Designing a minibinder against a xylose isomerase-like TIM barrel protein

A phenylalanine on a helix near the target's C-terminus dominates this site, with leucines beside it and polar residues around the rim. The target is a xylose isomerase-like TIM barrel domain-containing protein from leotiomyceta, and the binder is an 87-residue minibinder. All structures and outcomes here are computed predictions, with nothing measured at the bench.

Target sequence: MVREAIYQNIDFWRLESEPASKSGHLVDRSFILQKVPELRVTADISHWVVVCERLLDQGEEDREILDRLIPHVRHIHARMGTTQSSQCPEPLNPAFGAERQFFESLWLRIVKSRQQTDPNCRITWVPEYGPFPYHPIGTAQTFEELADSEGKRLEALFEFAVSQS

Starting binder: RHVEVSVPLDDPDVPPSDIPPHQLDGVTVFSAVKDGTVNLLVFDDAPDSRAVTRVSVEVTAGDRAVRADIVVDNIAGTIDVDARVVR

Predicted complex (target, then binder):
């Protein structure tokens, strides 16, 4: 799944360059995506969640931002975050159930959108878990172990989603 | 750890539907309907526990339904799914 993502390395996927305090800045950036239909982006949404300090599932404005983003995504950083951190060290802990549901639902929407738009197109993804200070000290898994376990779990999930599209 | 199970329906024209995942007691079930078949993907969310967990889910597809009785045995390291059409 990862081997075919080499056409365009546009660094537009680093949308965190400004300290956005509210979703209004995300609306402005999502509008650029509509104006440039050929633009390809990496979905690294844990950064958007932590900047907004909330999940992006609240109301029409959030839905419109994500609707504008999804058709442009060609690569997914499949790292689950929380409202307070760009990296969750225990994605399967029930305490983070709301976050997990939001991220997995969004990633599945991206995969479905690519399959429906062009079944011959590939989408790539990586469990982009990083070391300290992204990964807390004293966790049950190292960041490498977490990347491996999430990689296996999400591979099964994404393969299922593709097969059912 | 996961398993995938397919349950054919006797009505191939049942439309696809979005079915929210079921998350119960450290078990997550994704489901989809395609080509008259209900497909289930079952994850063990707590593979390091020493628990045996039993959950049941019902998946609706149009007027049809599939019941899945799931046993996640983290002592034995197995996931057993008994899934069948109930409506």
């Amino acid at each position: 799944m990862v081997r075919e993502a080499i056409y365009q390395n546009i660094d537009f996927w680093r949308l965190e360059s400004e300290p956005a305090s509210k979703s209004g800045h995300l609306v402005d950036r999502s509008f650029i995506l509509q104006k440039v239909p050929e633009l390809r982006v990496t979905a690294d949404i844990s950064h958007w969640v932590v900047v907004c300090e909330r999940l992006l599932d609240q109301g029409e404005e959030d839905r419109e931002i994500l609707d504008r983003l999804i058709p442009h995504v060609r690569h997914i950083h499949a790292r689950m975050g929380t409202t307070q951190s760009s990296q969750c060290p225990e994605p399967l802990n029930p305490a983070f159930g709301a976050e997990r549901q939001f991220f997995e639902s969004l990633w599945l929407r991206i995969v479905k959108s690519r399959q429906q738009t062009d079944p011959n197109c590939r989408i790539t993804w990586v469990p982009e878990y990083g070391p300290f200070p992204y990964h807390p000290i004293g966790t049950a898994q190292t960041f490498e172990e977490l990347a491996d376990s999430e990689g296996k779990r999400l591979e099964a999930l994404f393969e299922f989603a593709v097969s059912q599209s | 750890r996961h398993v995938e199970v397919s349950v054919p329906l006797d009505d191939p024209d049942v439309p696809p539907s979005d079915i929210p995942p079921h998350q119960l007691d450290g078990v997550t079930v994704f489901s989809a309907v395609k080509d008259g078949t209900v497909n289930l993907l079952v994850f063990d969310d707590a593979p390091d526990s020493r628990a045996v967990t039993r959950v049941s889910v019902e998946v609706t597809a149009g007027d049809r339904a599939v019941r899945a009785d799931i046993v996640v045995d983290n002592i034995a390291g197995t996931i057993d799914v008994d899934a069948r059409v109930v409506r």

That phenylalanine is target F160, and the binder meets it with side chains from its first, third and fourth strands. Each variant is made from the best design so far, the incumbent, and compared with it.

1. A32→G removes a methyl group on binder strand 3 that rests against target F160 and Q164. On this prediction, the mutation would make binding much weaker. No reliable bound arrangement emerges. Glycine may both leave a gap beside F160 and loosen the strand.

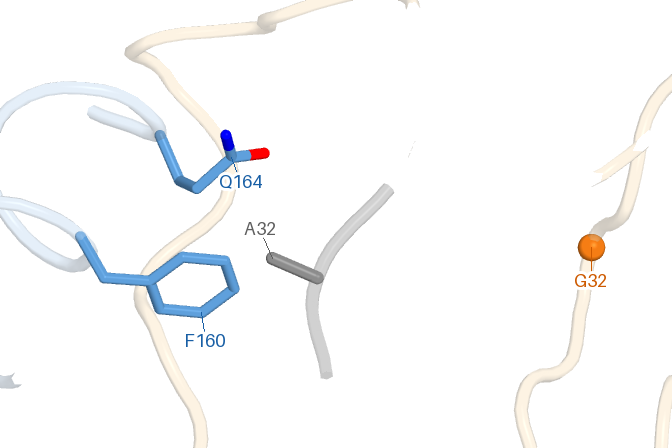
A32→G overlaid on the incumbent's pose, with the old side chain gray, the new residue orange, and target F160 and Q164 blue. Only one of the repeated predictions is pictured each time, with dashes for its possible hydrogen bonds; the description keeps to bonds found in a majority of the models.

2. D18→L replaces a binder loop aspartate that forms a salt bridge with target K112. There is reason to expect that it makes binding far weaker. The leucine only grazes target L108 and K112, while binder P21 gains contact with target Q101. These contacts probably cannot repay the lost charge pair.

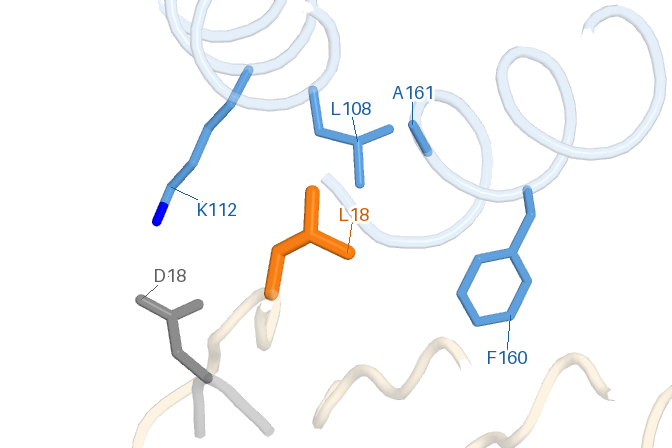
D18→L with target L108, K112, F160 and A161.

3. F30→S/D45→N changes a strand 3 ring lying against target L108, L157 and F160, and a loop aspartate that touches target L92 and pairs with R100. Summary for these mutations: a large predicted setback. The binder cannot be placed with confidence. Losing hydrophobic bulk or losing the charge could each be responsible.

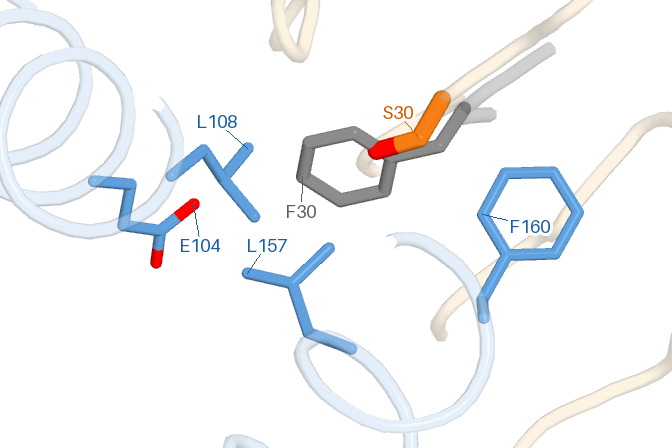
F30→S with target E104, L108, L157 and F160.

4. L40→I/L41→M alters neighbours on strand 4, where L40 only brushes target F160 and L41 sits against L157 and F160. The pair may render the binder much less potent than the incumbent in predicted binding. I40 makes no lasting contact, and M41 keeps F160 but trades L157 for target A156. New contacts from binder D18, Q23 and K34 do not compensate. Leucine's branched shape may suit position 41 better, though neither mutation is tested alone.

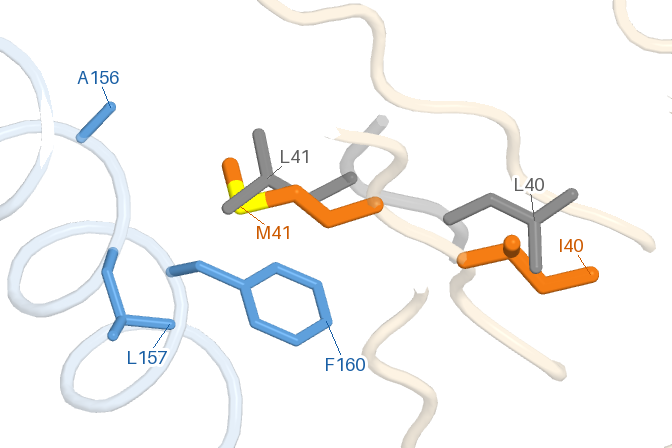
L40→I/L41→M with target A156, L157 and F160.

5. L40→E/F43→Y changes that same peripheral leucine and a strand 4 ring that covers target R153, A156 and L157. On this prediction, binding would be far weaker. With no dependable complex, contacts cannot explain the result. Either the new charge or the new hydroxyl might be costly to bury.

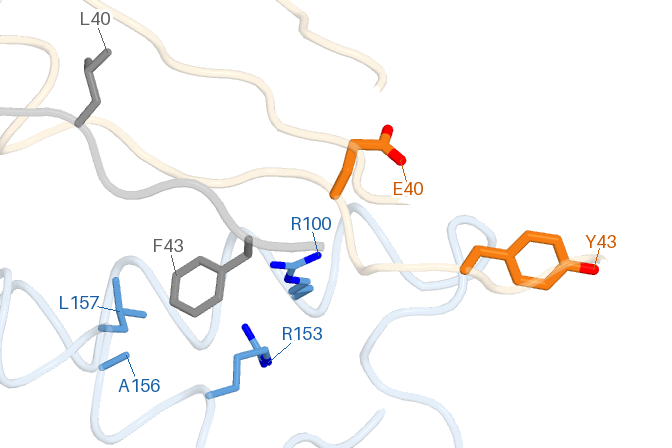
L40→E/F43→Y overlaid on the incumbent's pose, with target R100, R153, A156 and L157.

6. K34→R/N39→L changes two binder residues that touch target Q164. K34, on strand 3, also hydrogen-bonds to the target backbone at S163, while N39, on strand 4, hydrogen-bonds to Q164 and meets F160. There is reason to expect much weaker binding. The binder's placement becomes uncertain. Leucine cannot make the Q164 hydrogen bond, a plausible cause that this pair does not isolate.

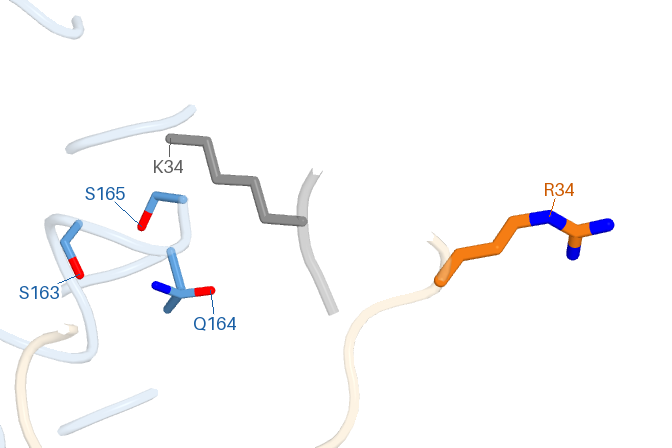
K34→R overlaid on the incumbent's pose, with target S163, Q164 and S165.

7. E4→A/A32→I shortens a strand 1 side chain touching target F160 and enlarges the alanine beside target F160 and Q164. Summary for the pair: a large computed setback. No convincing complex forms. Isoleucine may crowd a space that fits alanine, although trimming E4 could also matter.

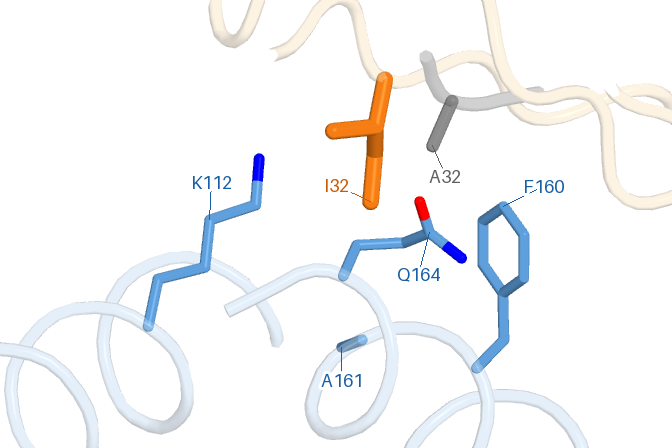
A32→I with target K112, F160, A161 and Q164.

8. N39→I/L41→Y replaces the asparagine that meets target F160 and Q164 and the leucine that meets L157 and F160. As modelled, these mutations may leave the binder far less potent than the incumbent. It finds no clear position on the target. A missing hydrogen bond and an oversized ring are both possible causes.

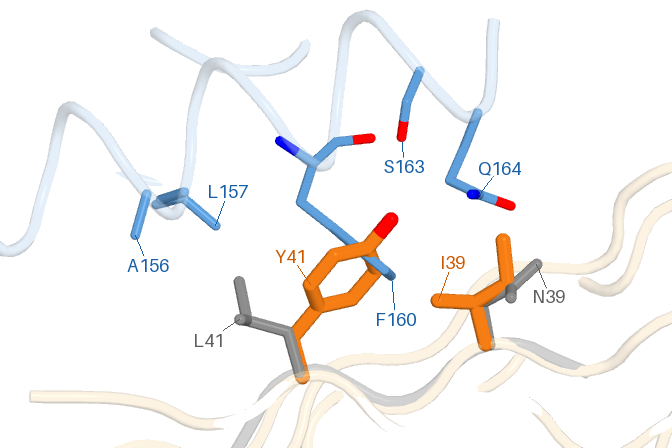
N39→I/L41→Y overlaid on the incumbent's pose, with target A156, L157, F160, S163 and Q164.

9. N39→H changes only the asparagine that touches target F160 and hydrogen-bonds to Q164. On this prediction, it would make binding much weaker. Histidine still touches both residues but loses the hydrogen bond, while binder Q23 gains one to the target backbone at G97. Polarity alone seems insufficient at position 39, where the geometry probably has to suit Q164.

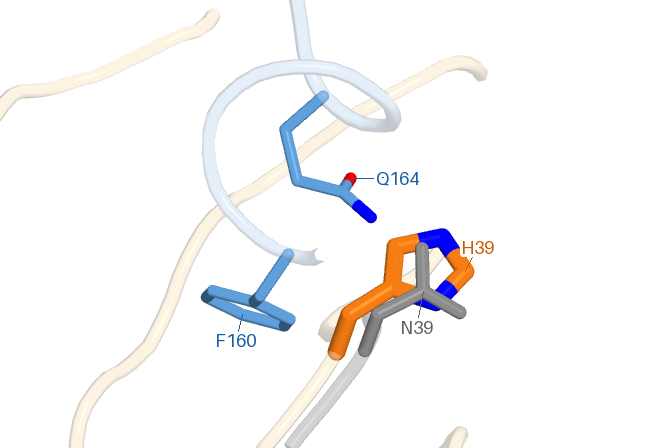
N39→H with target F160 and Q164.

10. N39→S shortens the same side chain beside target F160 and Q164. There is reason to expect that this makes binding stronger, and the variant replaces the starting design as incumbent. Serine keeps the F160 contact and the Q164 hydrogen bond but no longer presses against Q164. Making that bond with less bulk may be the advantage, which fits the poorer results of the variants carrying histidine, leucine or isoleucine here.

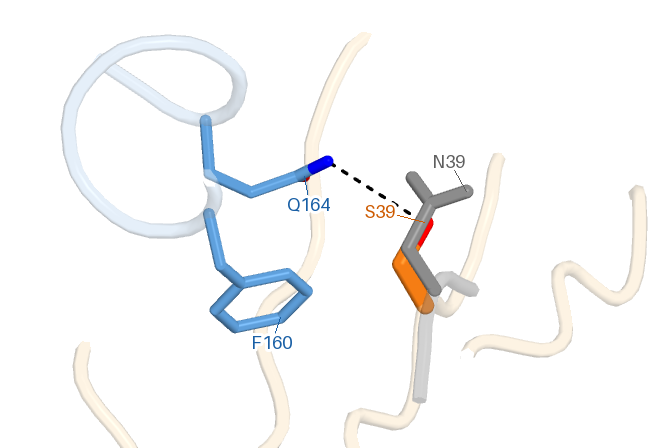
N39→S with target F160 and Q164.

11. L41→Y, now with S39 in place, exchanges the leucine against target L157 and F160 for an aromatic residue. The prediction is that it may render the binder much less potent than the incumbent. No trustworthy arrangement is found. Tyrosine is thus harmful by itself, probably because it is too large or too polar for this spot.

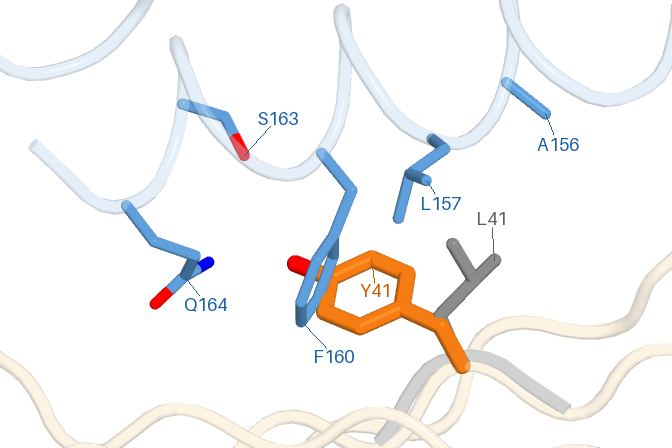
L41→Y overlaid on the incumbent's pose, with target A156, L157, F160, S163 and Q164.

12. P21→I/K34→R replaces a strand 2 proline that has no consistent target contact, and the lysine that touches target Q164 and now hydrogen-bonds to the backbone of S163 and S165. Summary for the pair: a large predicted improvement, and both mutations are carried forward. I21 lies against target Q101, E104 and S105, and nearby binder I19 now reaches target L108, F160 and A161. R34 keeps the S163 bond and Q164 contact but lacks the S165 bond, and binder D45 leaves target L92. Replacing proline may let strand 2 and the adjoining loop settle onto the target, but neither mutation can be credited separately.

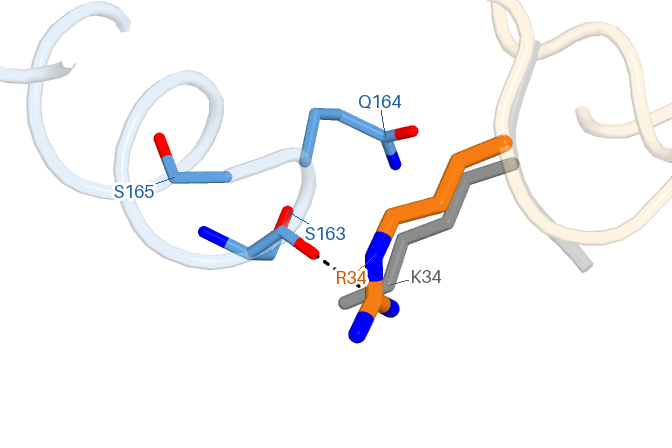
K34→R with target S163, Q164 and S165.

13. L41→K puts a charged side chain where leucine meets target L157 and F160. On this prediction, binding would be far weaker. The complex has no well-defined arrangement. Burying a charge among hydrophobic residues is the likely cost, and the methionine and tyrosine variants also point to a preference for leucine.

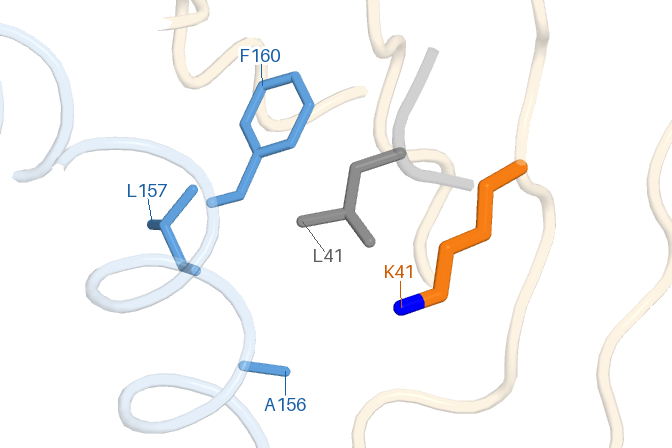
L41→K overlaid on the incumbent's pose, with target A156, L157 and F160.

14. I19→Q changes the binder loop residue resting on target L108, F160 and A161. There is reason to expect that it makes binding weaker. Glutamine holds no stable contact with the target, presumably because its amide prefers water to this nonpolar patch.

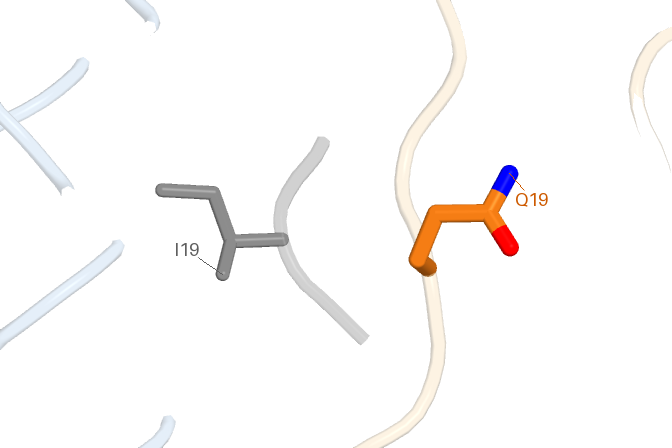
I19→Q, with the incumbent overlaid on the variant's pose and no target residue near enough to draw.

15. Q23→N/F30→L shortens a strand 2 glutamine that touches target G97 and hydrogen-bonds to its backbone, and replaces the ring against target L108, L157 and F160. As computed, the pair may render the binder much less potent than the incumbent. N23 bonds to target Q101 instead, and L30 keeps the ring's partners. Binder I21 shifts from target S105 to L108 and binder D45 regains target L92, but binder S39 loses its Q164 bond and L41 its L157 contact. The smaller side chains may reseat the whole sheet, though their effects cannot be separated.

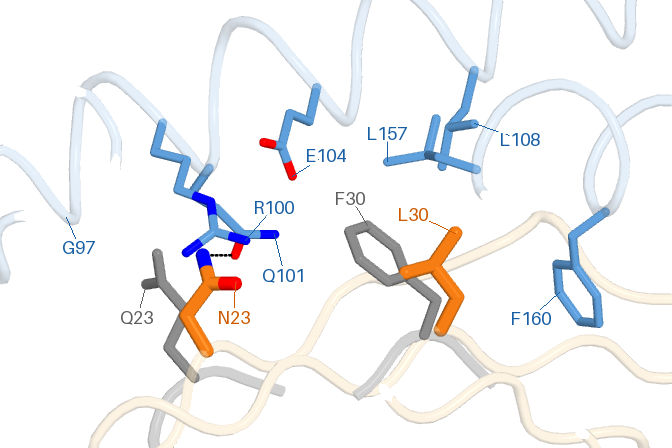
Q23→N/F30→L with target G97, R100, Q101, E104, L108, L157 and F160.

The best design overall is variant 12, which carries P21→I/K34→R/N39→S. It is predicted to bind far better than the starting design, with a confidently modelled interface.

Final binder: RHVEVSVPLDDPDVPPSDIPIHQLDGVTVFSAVRDGTVSLLVFDDAPDSRAVTRVSVEVTAGDRAVRADIVVDNIAGTIDVDARVVR

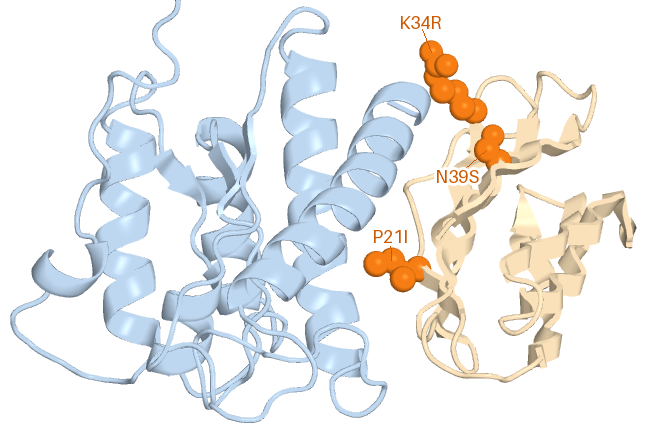
The final complex, with the target pale blue, the binder pale orange and the side chains that differ from the start as orange spheres.

The predictions favor a closely fitted hydrophobic core over target F160, L157 and L108. On the binder, that means phenylalanine at 30 and 43, leucine at 41, isoleucine at 19 and a small alanine at 32, although the two rings are changed only in paired mutations. Isoleucine at 21, favored together with arginine at 34, extends the interface along the target helix bearing Q101 and S105.

At the rim, the predictions favor a small hydrogen-bonding residue at binder position 39 for target Q164, and an acidic residue at 18 for target K112. The best design also pairs binder D45 with target R100 and bonds to the target backbone through Q23 and R34. They argue against glycine at 32, bulky residues at 39, tyrosine or lysine at 41, a polar amide at 19, and trading the charge at 18 for a hydrophobic side chain.